# Mutations in an antibody Fv directed at a NUMOD4 domain-containing protein

Target, a NUMOD4 domain-containing protein: MIEEWKDIKGYEGLYQVSNLGRVKSKYRKSERILKPVKAIDIANGEWNEYRSIRECARQLSLNHGNISNCLQGRCKQVGGYVFKYAN

Starting Fv, with heavy chain (HC) and light chain (LC) each numbered sequentially: VH: EVQLVESGGGLVKPGGSLRLSCAASGFTVSDDAMHWVRQAPGKGLEWVSSIHPIGNAIYYADSVKGRFTISRDNSGNSLFLQMNSLRVEDTAVYYCARSRIGYGSPNSARPFENWGQGTLVTVSS VL: QSVLTQTPSASGTPGQRVTISCSGSRSNIGRSRVYWFQQFPGAAPQLLIYRNDKRLSGVPARFSGSKSDTSASLAISGLRSEDEAHYYCAARDRSTLRYVFGGGTKVTVL

In silico complex, binder last:
Amino acid sequence: MIEEWKDIKGYEGLYQVSNLGRVKSKYRKSERILKPVKAIDIANGEWNEYRSIRECARQLSLNHGNISNCLQGRCKQVGGYVFKYAN
Amino acid sequence: EVQLVESGGGLVKPGGSLRLSCAASGFTVSDDAMHWVRQAPGKGLEWVSSIHPIGNAIYYADSVKGRFTISRDNSGNSLFLQMNSLRVEDTAVYYCARSRIGYGSPNSARPFENWGQGTLVTVSS
Amino acid sequence: QSVLTQTPSASGTPGQRVTISCSGSRSNIGRSRVYWFQQFPGAAPQLLIYRNDKRLSGVPARFSGSKSDTSASLAISGLRSEDEAHYYCAARDRSTLRYVFGGGTKVTVL
Repeated sequence: MIEEWKDIKGYEGLYQVSNLGRVKSKYRKSERILKPVKAIDIANGEWNEYRSIRECARQLSLNHGNISNCLQGRCKQVGGYVFKYAN
Repeated sequence: EVQLVESGGGLVKPGGSLRLSCAASGFTVSDDAMHWVRQAPGKGLEWVSSIHPIGNAIYYADSVKGRFTISRDNSGNSLFLQMNSLRVEDTAVYYCARSRIGYGSPNSARPFENWGQGTLVTVSS
Repeated sequence: QSVLTQTPSASGTPGQRVTISCSGSRSNIGRSRVYWFQQFPGAAPQLLIYRNDKRLSGVPARFSGSKSDTSASLAISGLRSEDEAHYYCAARDRSTLRYVFGGGTKVTVL
């Protein structure tokens, strides 16, 4: 049996269902779990928490890719901050 | 009581080198941010360099970058400034200063809280 | 040339209010906290104000700091002869990650 996908009526372009009972979303390119991020100021050791890398980047006027690289250990700091995922 | 004592200043010709030391007591040098700030005769304060424990970050003023190197010796609880390729405009009193780091505690950080009394560097032909 | 601009001098008679201004930019004062230092002749600077308006322990209440946009001010109310000194502002520049100082203001008590 070959799996075939068709749009869910009323949700065309957003959701599809297969003849095997699976549902997939077309609305977003991927699902992401947002992980809170702490930014620690190198100068004074104080920190703030942001709901995601993208929000942190927007608030601090930094590149989110650079923050991601720092969280992965590929750089020590960006823009005078060190970064950690919040626990 | 926190104390900072600078030494190593003196007279040197342009192009020469000098190494400044700052002996610290009353705190651990590796726990806090440490700075060099200079003041030319009759002039204002000019930041020179800083070394931070968080991120192991080191920064220099443009006027000294590539010529000066900040470092610390944690076993001897001391800060250093290696000064190479000295110029007449480097003539100043050099102060060692300490910033208390908050380490996550809100409002416990104190920037440039402690200063030494300075050591004079004179660069002259 | 200092990165932060202060007027070179200010004066007042005992009991008057003196205000010292410090002008910077969006990358320094506009995005970071301001510090103020007092320096007596022949002595090292001493921290006076941090976090824009917080007095260090032991600093008299007549000293007050403020910040608006890219500028900061230090005010001395009830001026006393012992307030005669040089005053410097400082901040961190968020674009270069360097510390920048004002050129200093000499306060004279008449």

All structures and binding outcomes here are computed predictions, not measurements.

1. Under LC R33Y+R94E, predicted affinity falls below that of the starting design, the initial template. LC Arg33 in CDR-L1 forms a salt bridge with target Glu46, while LC Arg94 in CDR-L3 pairs with target Asp41 and hydrogen-bonds to Tyr81. The candidate has no reliable pose. Removing both positive charges and placing an acid near Asp41 is a plausible cause.

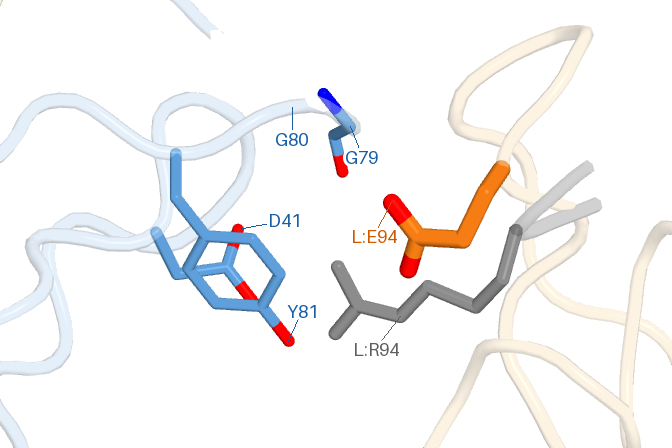
LC R94E near target Asp41, Gly79, Gly80 and Tyr81, with the old side chain gray, the new one orange and target residues blue. Dashes in these pictures mark polar contacts in a single prediction; the text follows the consensus of the predictions, so the two can differ.

2. The HC Y59M+G102D variant is predicted to engage the target less strongly than the template, and its placement is uncertain. In the template, HC Tyr59 in CDR-H2 grazes target Ile42, Gln77 and Gly80, and HC Gly102 in CDR-H3 bonds backbone to backbone with target Asn44. Aspartate may be unwelcome near the acidic Glu46, though the lost ring could also matter.

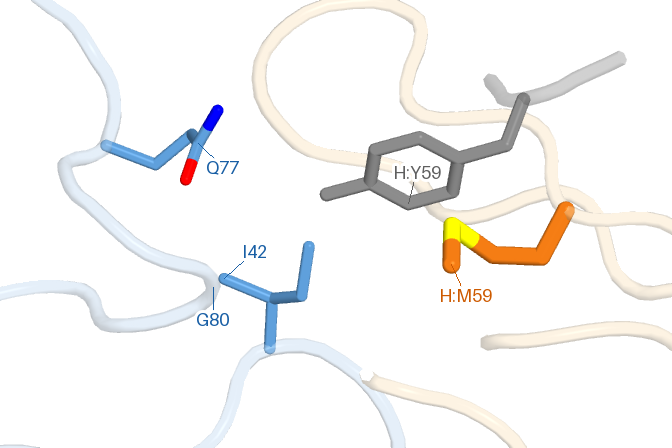
HC Y59M beside target Ile42, Gln77 and Gly80.

3. When HC Y103L+LC R31Y is applied, binding is expected to weaken. The original contacts are slight: HC Tyr103 brushes target Asn44 and Gly45, and LC Arg31 brushes target Leu60. They do not explain the decline, and the candidate yields no dependable structure.

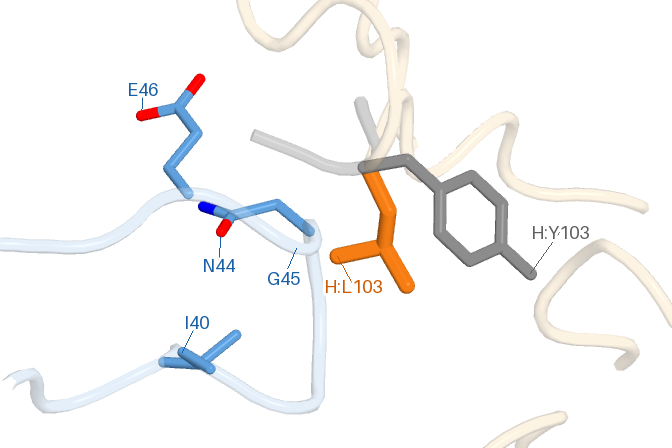
HC Y103L laid onto the template's pose, with target Ile40, Asn44, Gly45 and Glu46.

4. Under HC Y59A+LC L97G, modelled affinity goes down. LC Leu97 in CDR-L3 normally rests on the target loop at Gly79 and Gly80, which HC Tyr59 also borders. Trimming both side chains probably leaves this loop poorly covered, although the new pose is too uncertain to confirm it.

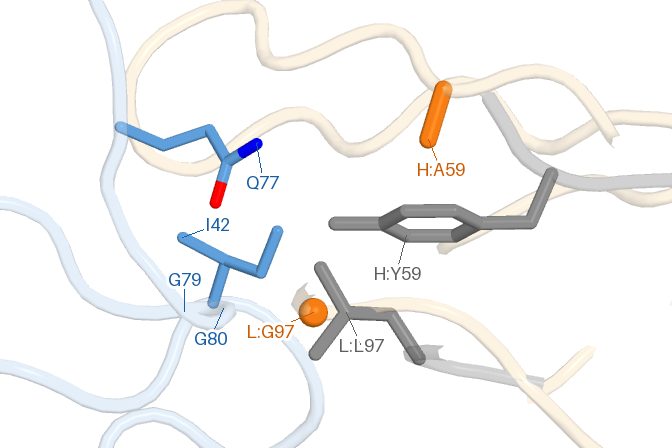
LC L97G and HC Y59A with target Ile42, Gln77, Gly79 and Gly80.

5. The HC I54L+Y103R variant binds less strongly than the template in the prediction, without settling into a clear pose. HC Ile54 in CDR-H2 sits on a hydrophobic patch of target Ile40, Ile42 and Val82. Leucine branches differently and may fit it less well, but the charge added at HC 103 could equally be responsible.

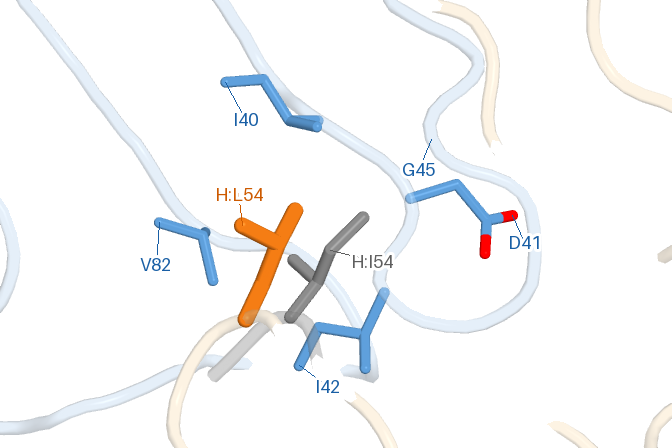
HC I54L with target Ile40, Asp41, Ile42, Gly45 and Val82.

6. With HC H52Y+A109S+LC R92Y applied, binding is predicted to strengthen, and this candidate becomes the template. HC Ser109 keeps alanine's contact with target Asn44 and adds hydrogen bonds to Glu46, a carboxylate well suited to a small hydroxyl donor. HC Tyr52 extends histidine's packing from target Ile42 to Ala43. LC Tyr92 stays on Ala43 but gives up arginine's salt bridge to Asp41. Elsewhere, LC Arg94 gains packing on target Tyr81, while HC Ile54, HC Ala57 and LC Leu97 each lose some. The new polar bonds may outweigh these losses, but no mutation is isolated.

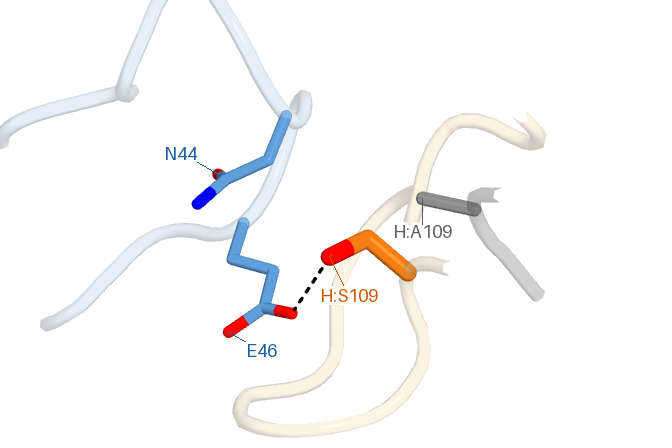
HC A109S with target Asn44 and Glu46.

7. Under HC Y59F+Y103P, predicted affinity holds about steady, and the template is kept. Both tyrosines touch the target only lightly, whereas HC Phe59 packs against target Ile42, Lys76, Gln77 and Val82, and HC Pro103 against Trp47. The pose shifts, adding backbone bonds to Lys76 and Trp47 but pulling HC Tyr52 off Ala43 and HC Ile54 off Ile42 and Gly45. Gains and losses appear to cancel.

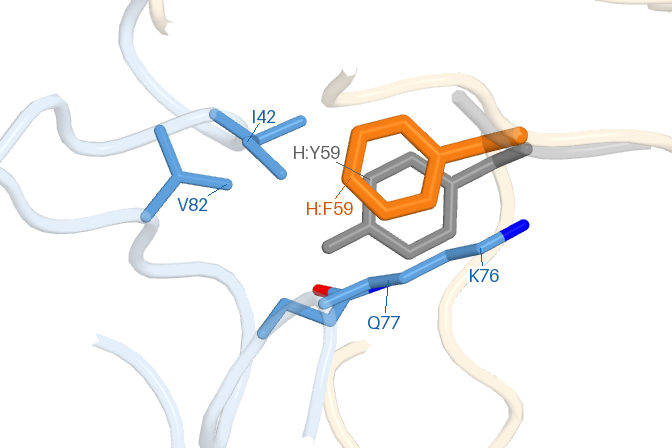
HC Y59F with target Ile42, Lys76, Gln77 and Val82, the old binder laid onto the new pose.

8. The HC Y59L+G102F variant is computed to engage the target far less strongly than the template, and it cannot be placed reliably. A phenyl ring at HC 102 may crowd the close backbone approach that glycine makes to target Asn44. The other mutation again removes the ring at HC 59, a feature shared with candidates 2 and 4.

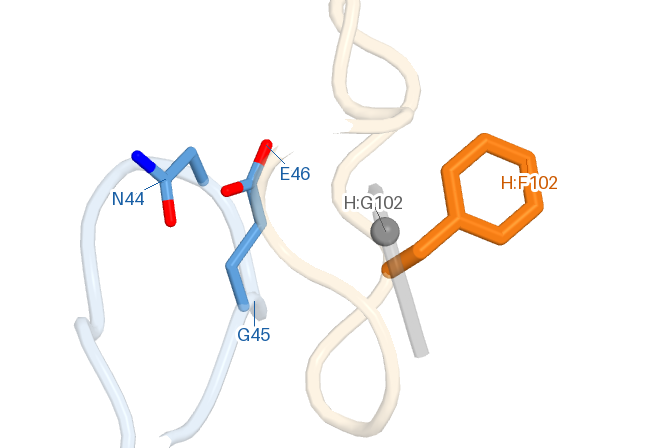
HC G102F laid onto the template's pose, with target Asn44, Gly45 and Glu46.

9. When HC Y52V+LC L97V is applied, modelled binding weakens. HC Val52 only skims target Ile42, where tyrosine covers both Ile42 and Ala43. LC Val97 trades leucine's packing on target Gly79 for glancing contact with Gln77 and Gly80. Both valines seem too short, and new packing of LC Arg94 on Gly79 does not compensate.

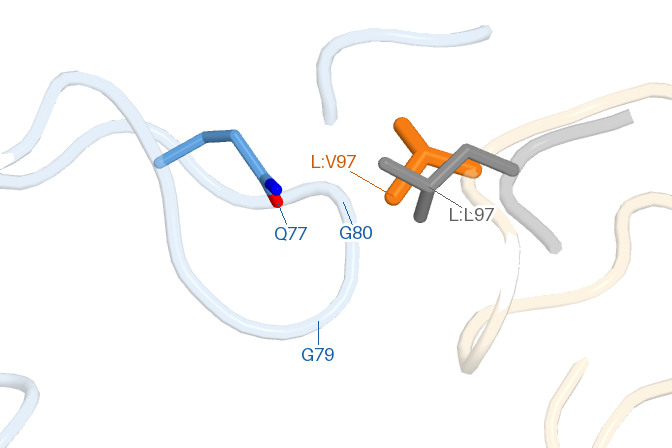
LC L97V with target Gln77, Gly79 and Gly80.

10. Under HC Y103W+N107S, computed affinity is essentially unchanged, so the template stands. The larger HC Trp103 packs on target Gly45, which tyrosine only grazes. HC Ser107 exchanges asparagine's backbone bond to target Glu46 for packing there and a bond to the Asn44 backbone. CDR-H3 also gains bonds to target Trp47, but HC Ser109 loses its backbone bond to Glu46, and HC Ile54 leaves Ile40 and Gly45 for Val82. The result looks like an even trade.

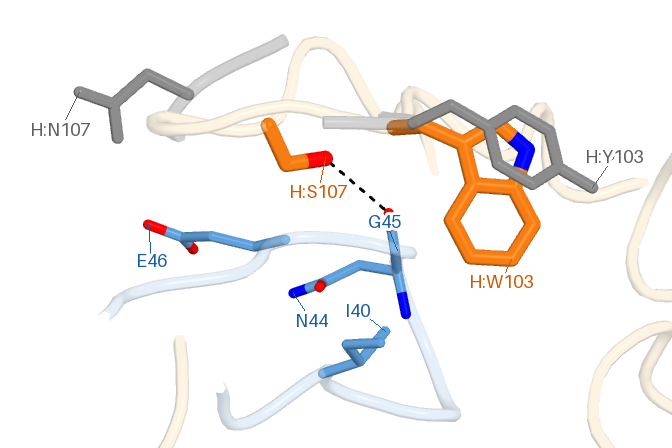
HC N107S and Y103W with target Ile40, Asn44, Gly45 and Glu46.

11. The HC Y52H+A57F variant is predicted to bind more strongly than the template and replaces it. In CDR-H2, HC Ala57 scarcely reaches target Ile42, whereas Phe57 lies against Ile42, Lys76, Gln77 and Val82. This surface of aliphatic residues and long side-chain stems suits a nonpolar ring. The restored HC His52 keeps Ile42 but loses Ala43, and LC Arg94 gains packing on Gly79. Phenylalanine is the likelier source of the gain, although it is not tested alone.

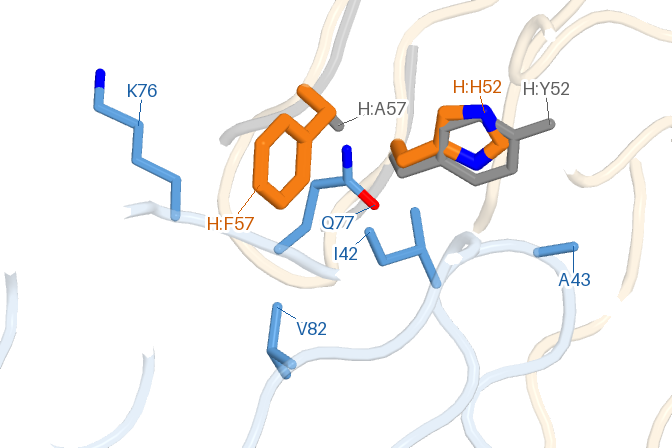
HC A57F and Y52H with target Ile42, Ala43, Lys76, Gln77 and Val82.

12. When HC H52Y+I101F+G102S is applied, binding should persist about unchanged, and the template is retained. HC Tyr52 regains target Ala43, and HC Phe101 broadens isoleucine's contact with Asn44 to include Ala43 and Gly45. HC Ser102 preserves the backbone bond to Asn44 and touches Glu46, so a small side chain can fit here. However, HC Ile54 loses target Ile40, Ile42 and Gly45, which may offset the additions.

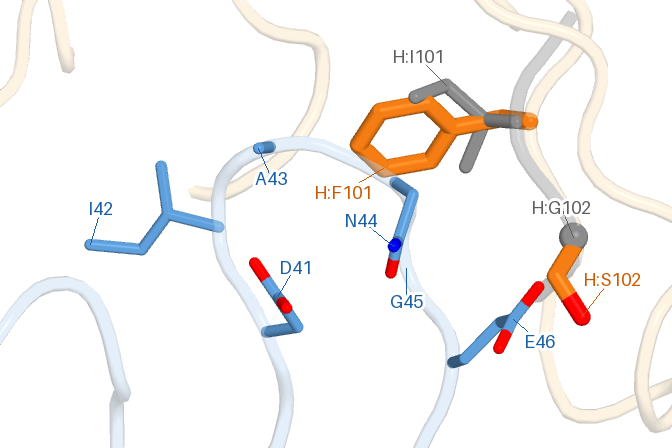
HC I101F and G102S with target Asp41 through Glu46.

13. Under HC F57Y+S108A+LC L97Y, predicted affinity drops sharply. HC Tyr57 retains only target Ile42, losing Lys76, Gln77 and Val82, perhaps because its hydroxyl is hard to accommodate there. HC Ala108 keeps serine's backbone bond to target Glu46. LC Tyr97 adds a hydrogen bond to target Gln77, which leucine only packs against, and spreads over Gly79 and Gly80. The loss at HC 57 is the most visible explanation, though the larger LC residue may contribute to it.

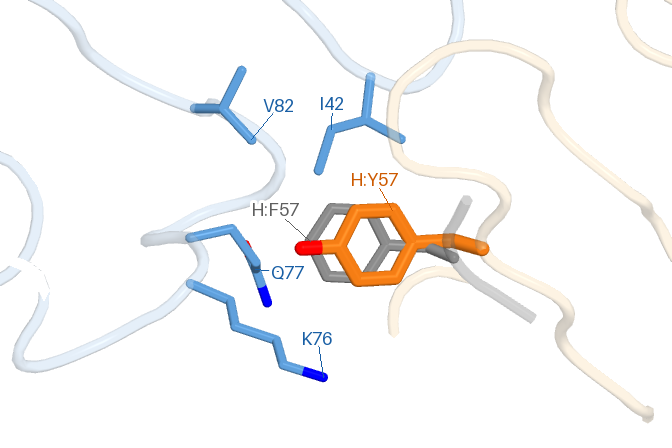
HC F57Y with target Ile42, Lys76, Gln77 and Val82.

14. The HC G102S+G104I+S109L variant is expected to engage the target much less strongly than the template, and no credible pose emerges. In the template, HC Gly104 makes backbone bonds to target Gly45 and Trp47, and HC Ser109 hydrogen-bonds to Glu46. Isoleucine may obstruct this approach to the strand, and leucine lacks serine's hydroxyl. Both are likelier causes than HC Ser102, which keeps glycine's bond to Asn44 in candidate 12.

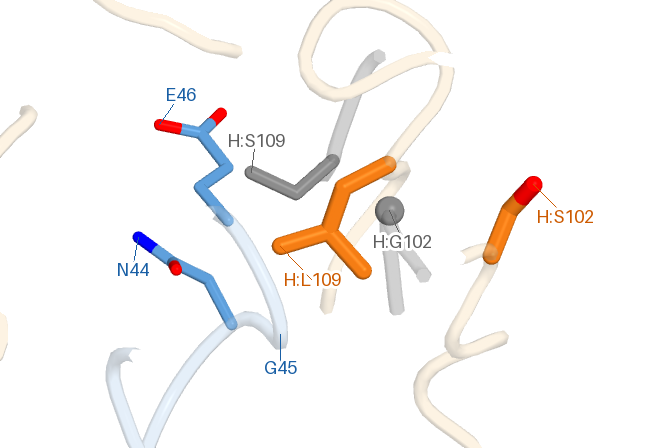
HC S109L and G102S with target Asn44, Gly45 and Glu46.

15. With HC N107Y+P111A applied, binding is predicted to weaken. HC Tyr107 loses asparagine's backbone bond to target Glu46 and finds no lasting contact. HC Ser108 also lets go of Glu46, and HC Ser109 of Asn44. HC 111 makes no steady target contact as either residue, but proline may help shape CDR-H3, so either mutation could disturb the loop.

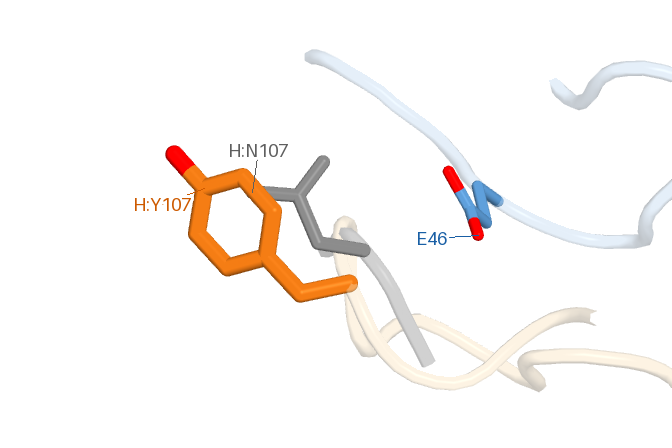
HC N107Y with target Glu46.

16. Under HC F57M+LC R26S, modelled affinity declines. HC Met57 still reaches target Ile42, Lys76 and Gln77 but misses Val82, and HC Ile54 loses Ile40. LC 26 has no stable target contact before or after. A flexible methionine probably fills this site less completely than the phenyl ring.

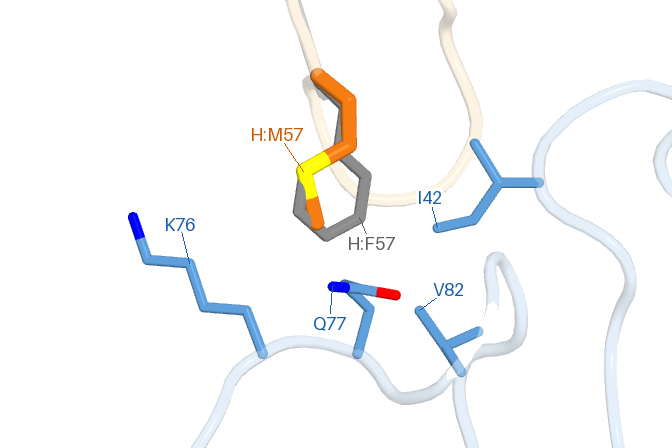
HC F57M with target Ile42, Lys76, Gln77 and Val82.

17. The HC I101L+LC R31L variant is predicted to engage the target more strongly than the template and is adopted. HC Leu101 keeps isoleucine's packing on target Asn44 and adds Gly45, perhaps because it branches farther from the backbone. LC Arg31 skims target Leu60, Ser61 and Leu62, while Leu31 skims only Ser61. The added packing may explain the gain, but removing a peripheral charge could also help.

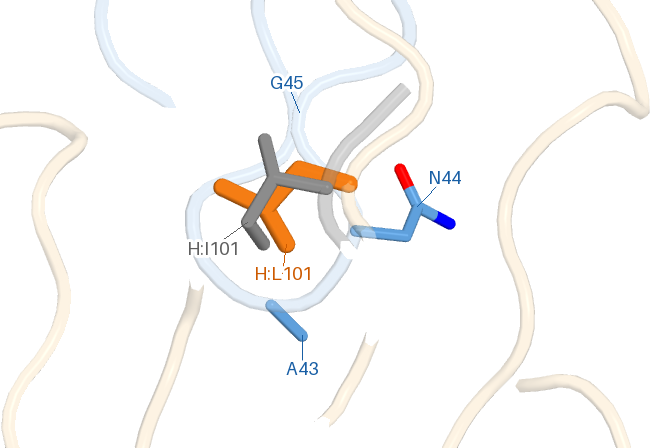
HC I101L with target Ala43, Asn44 and Gly45.

Candidate 17 is the best design overall, carrying HC A57F+I101L+A109S and LC R31L+R92Y. Its predicted binding is far better than that of the starting design, and its interface is modelled with confidence.

Final sequence: VH: EVQLVESGGGLVKPGGSLRLSCAASGFTVSDDAMHWVRQAPGKGLEWVSSIHPIGNFIYYADSVKGRFTISRDNSGNSLFLQMNSLRVEDTAVYYCARSRLGYGSPNSSRPFENWGQGTLVTVSS VL: QSVLTQTPSASGTPGQRVTISCSGSRSNIGLSRVYWFQQFPGAAPQLLIYRNDKRLSGVPARFSGSKSDTSASLAISGLRSEDEAHYYCAAYDRSTLRYVFGGGTKVTVL

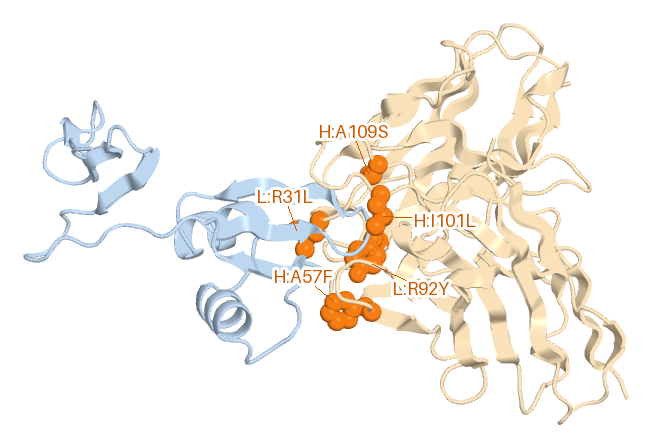
The final complex, with the target pale blue, the binder pale orange and side chains that differ from the start shown as orange spheres.

The predictions favor nonpolar cover over the target surface around Ile42 and Val82, supplied by phenylalanine at HC 57 and isoleucine at HC 54. Histidine at HC 52 adds packing and a bond to the Ile42 backbone. Along target Asn44 to Glu46, they favor a closely fitting CDR-H3, with leucine at HC 101, small residues at HC 102 and 104, backbone bonds from HC 107 and 108, and a serine hydroxyl at HC 109. The preferred light chain keeps Arg33 and Arg94 opposite target Glu46 and Asp41, with Tyr92 on Ala43 and Leu97 on Gln77.

Because mutations are tested in groups, the cautions are inferences. The predictions disfavor tyrosine or methionine at HC 57, loss of the ring at HC 59, valine at HC 52, bulky residues at HC 102, 104, 107 or 109, replacement of LC Leu97, and acidic residues near the target's carboxylates. Added contacts bring no predicted benefit in the candidates where HC Ile54 loses much of its original packing.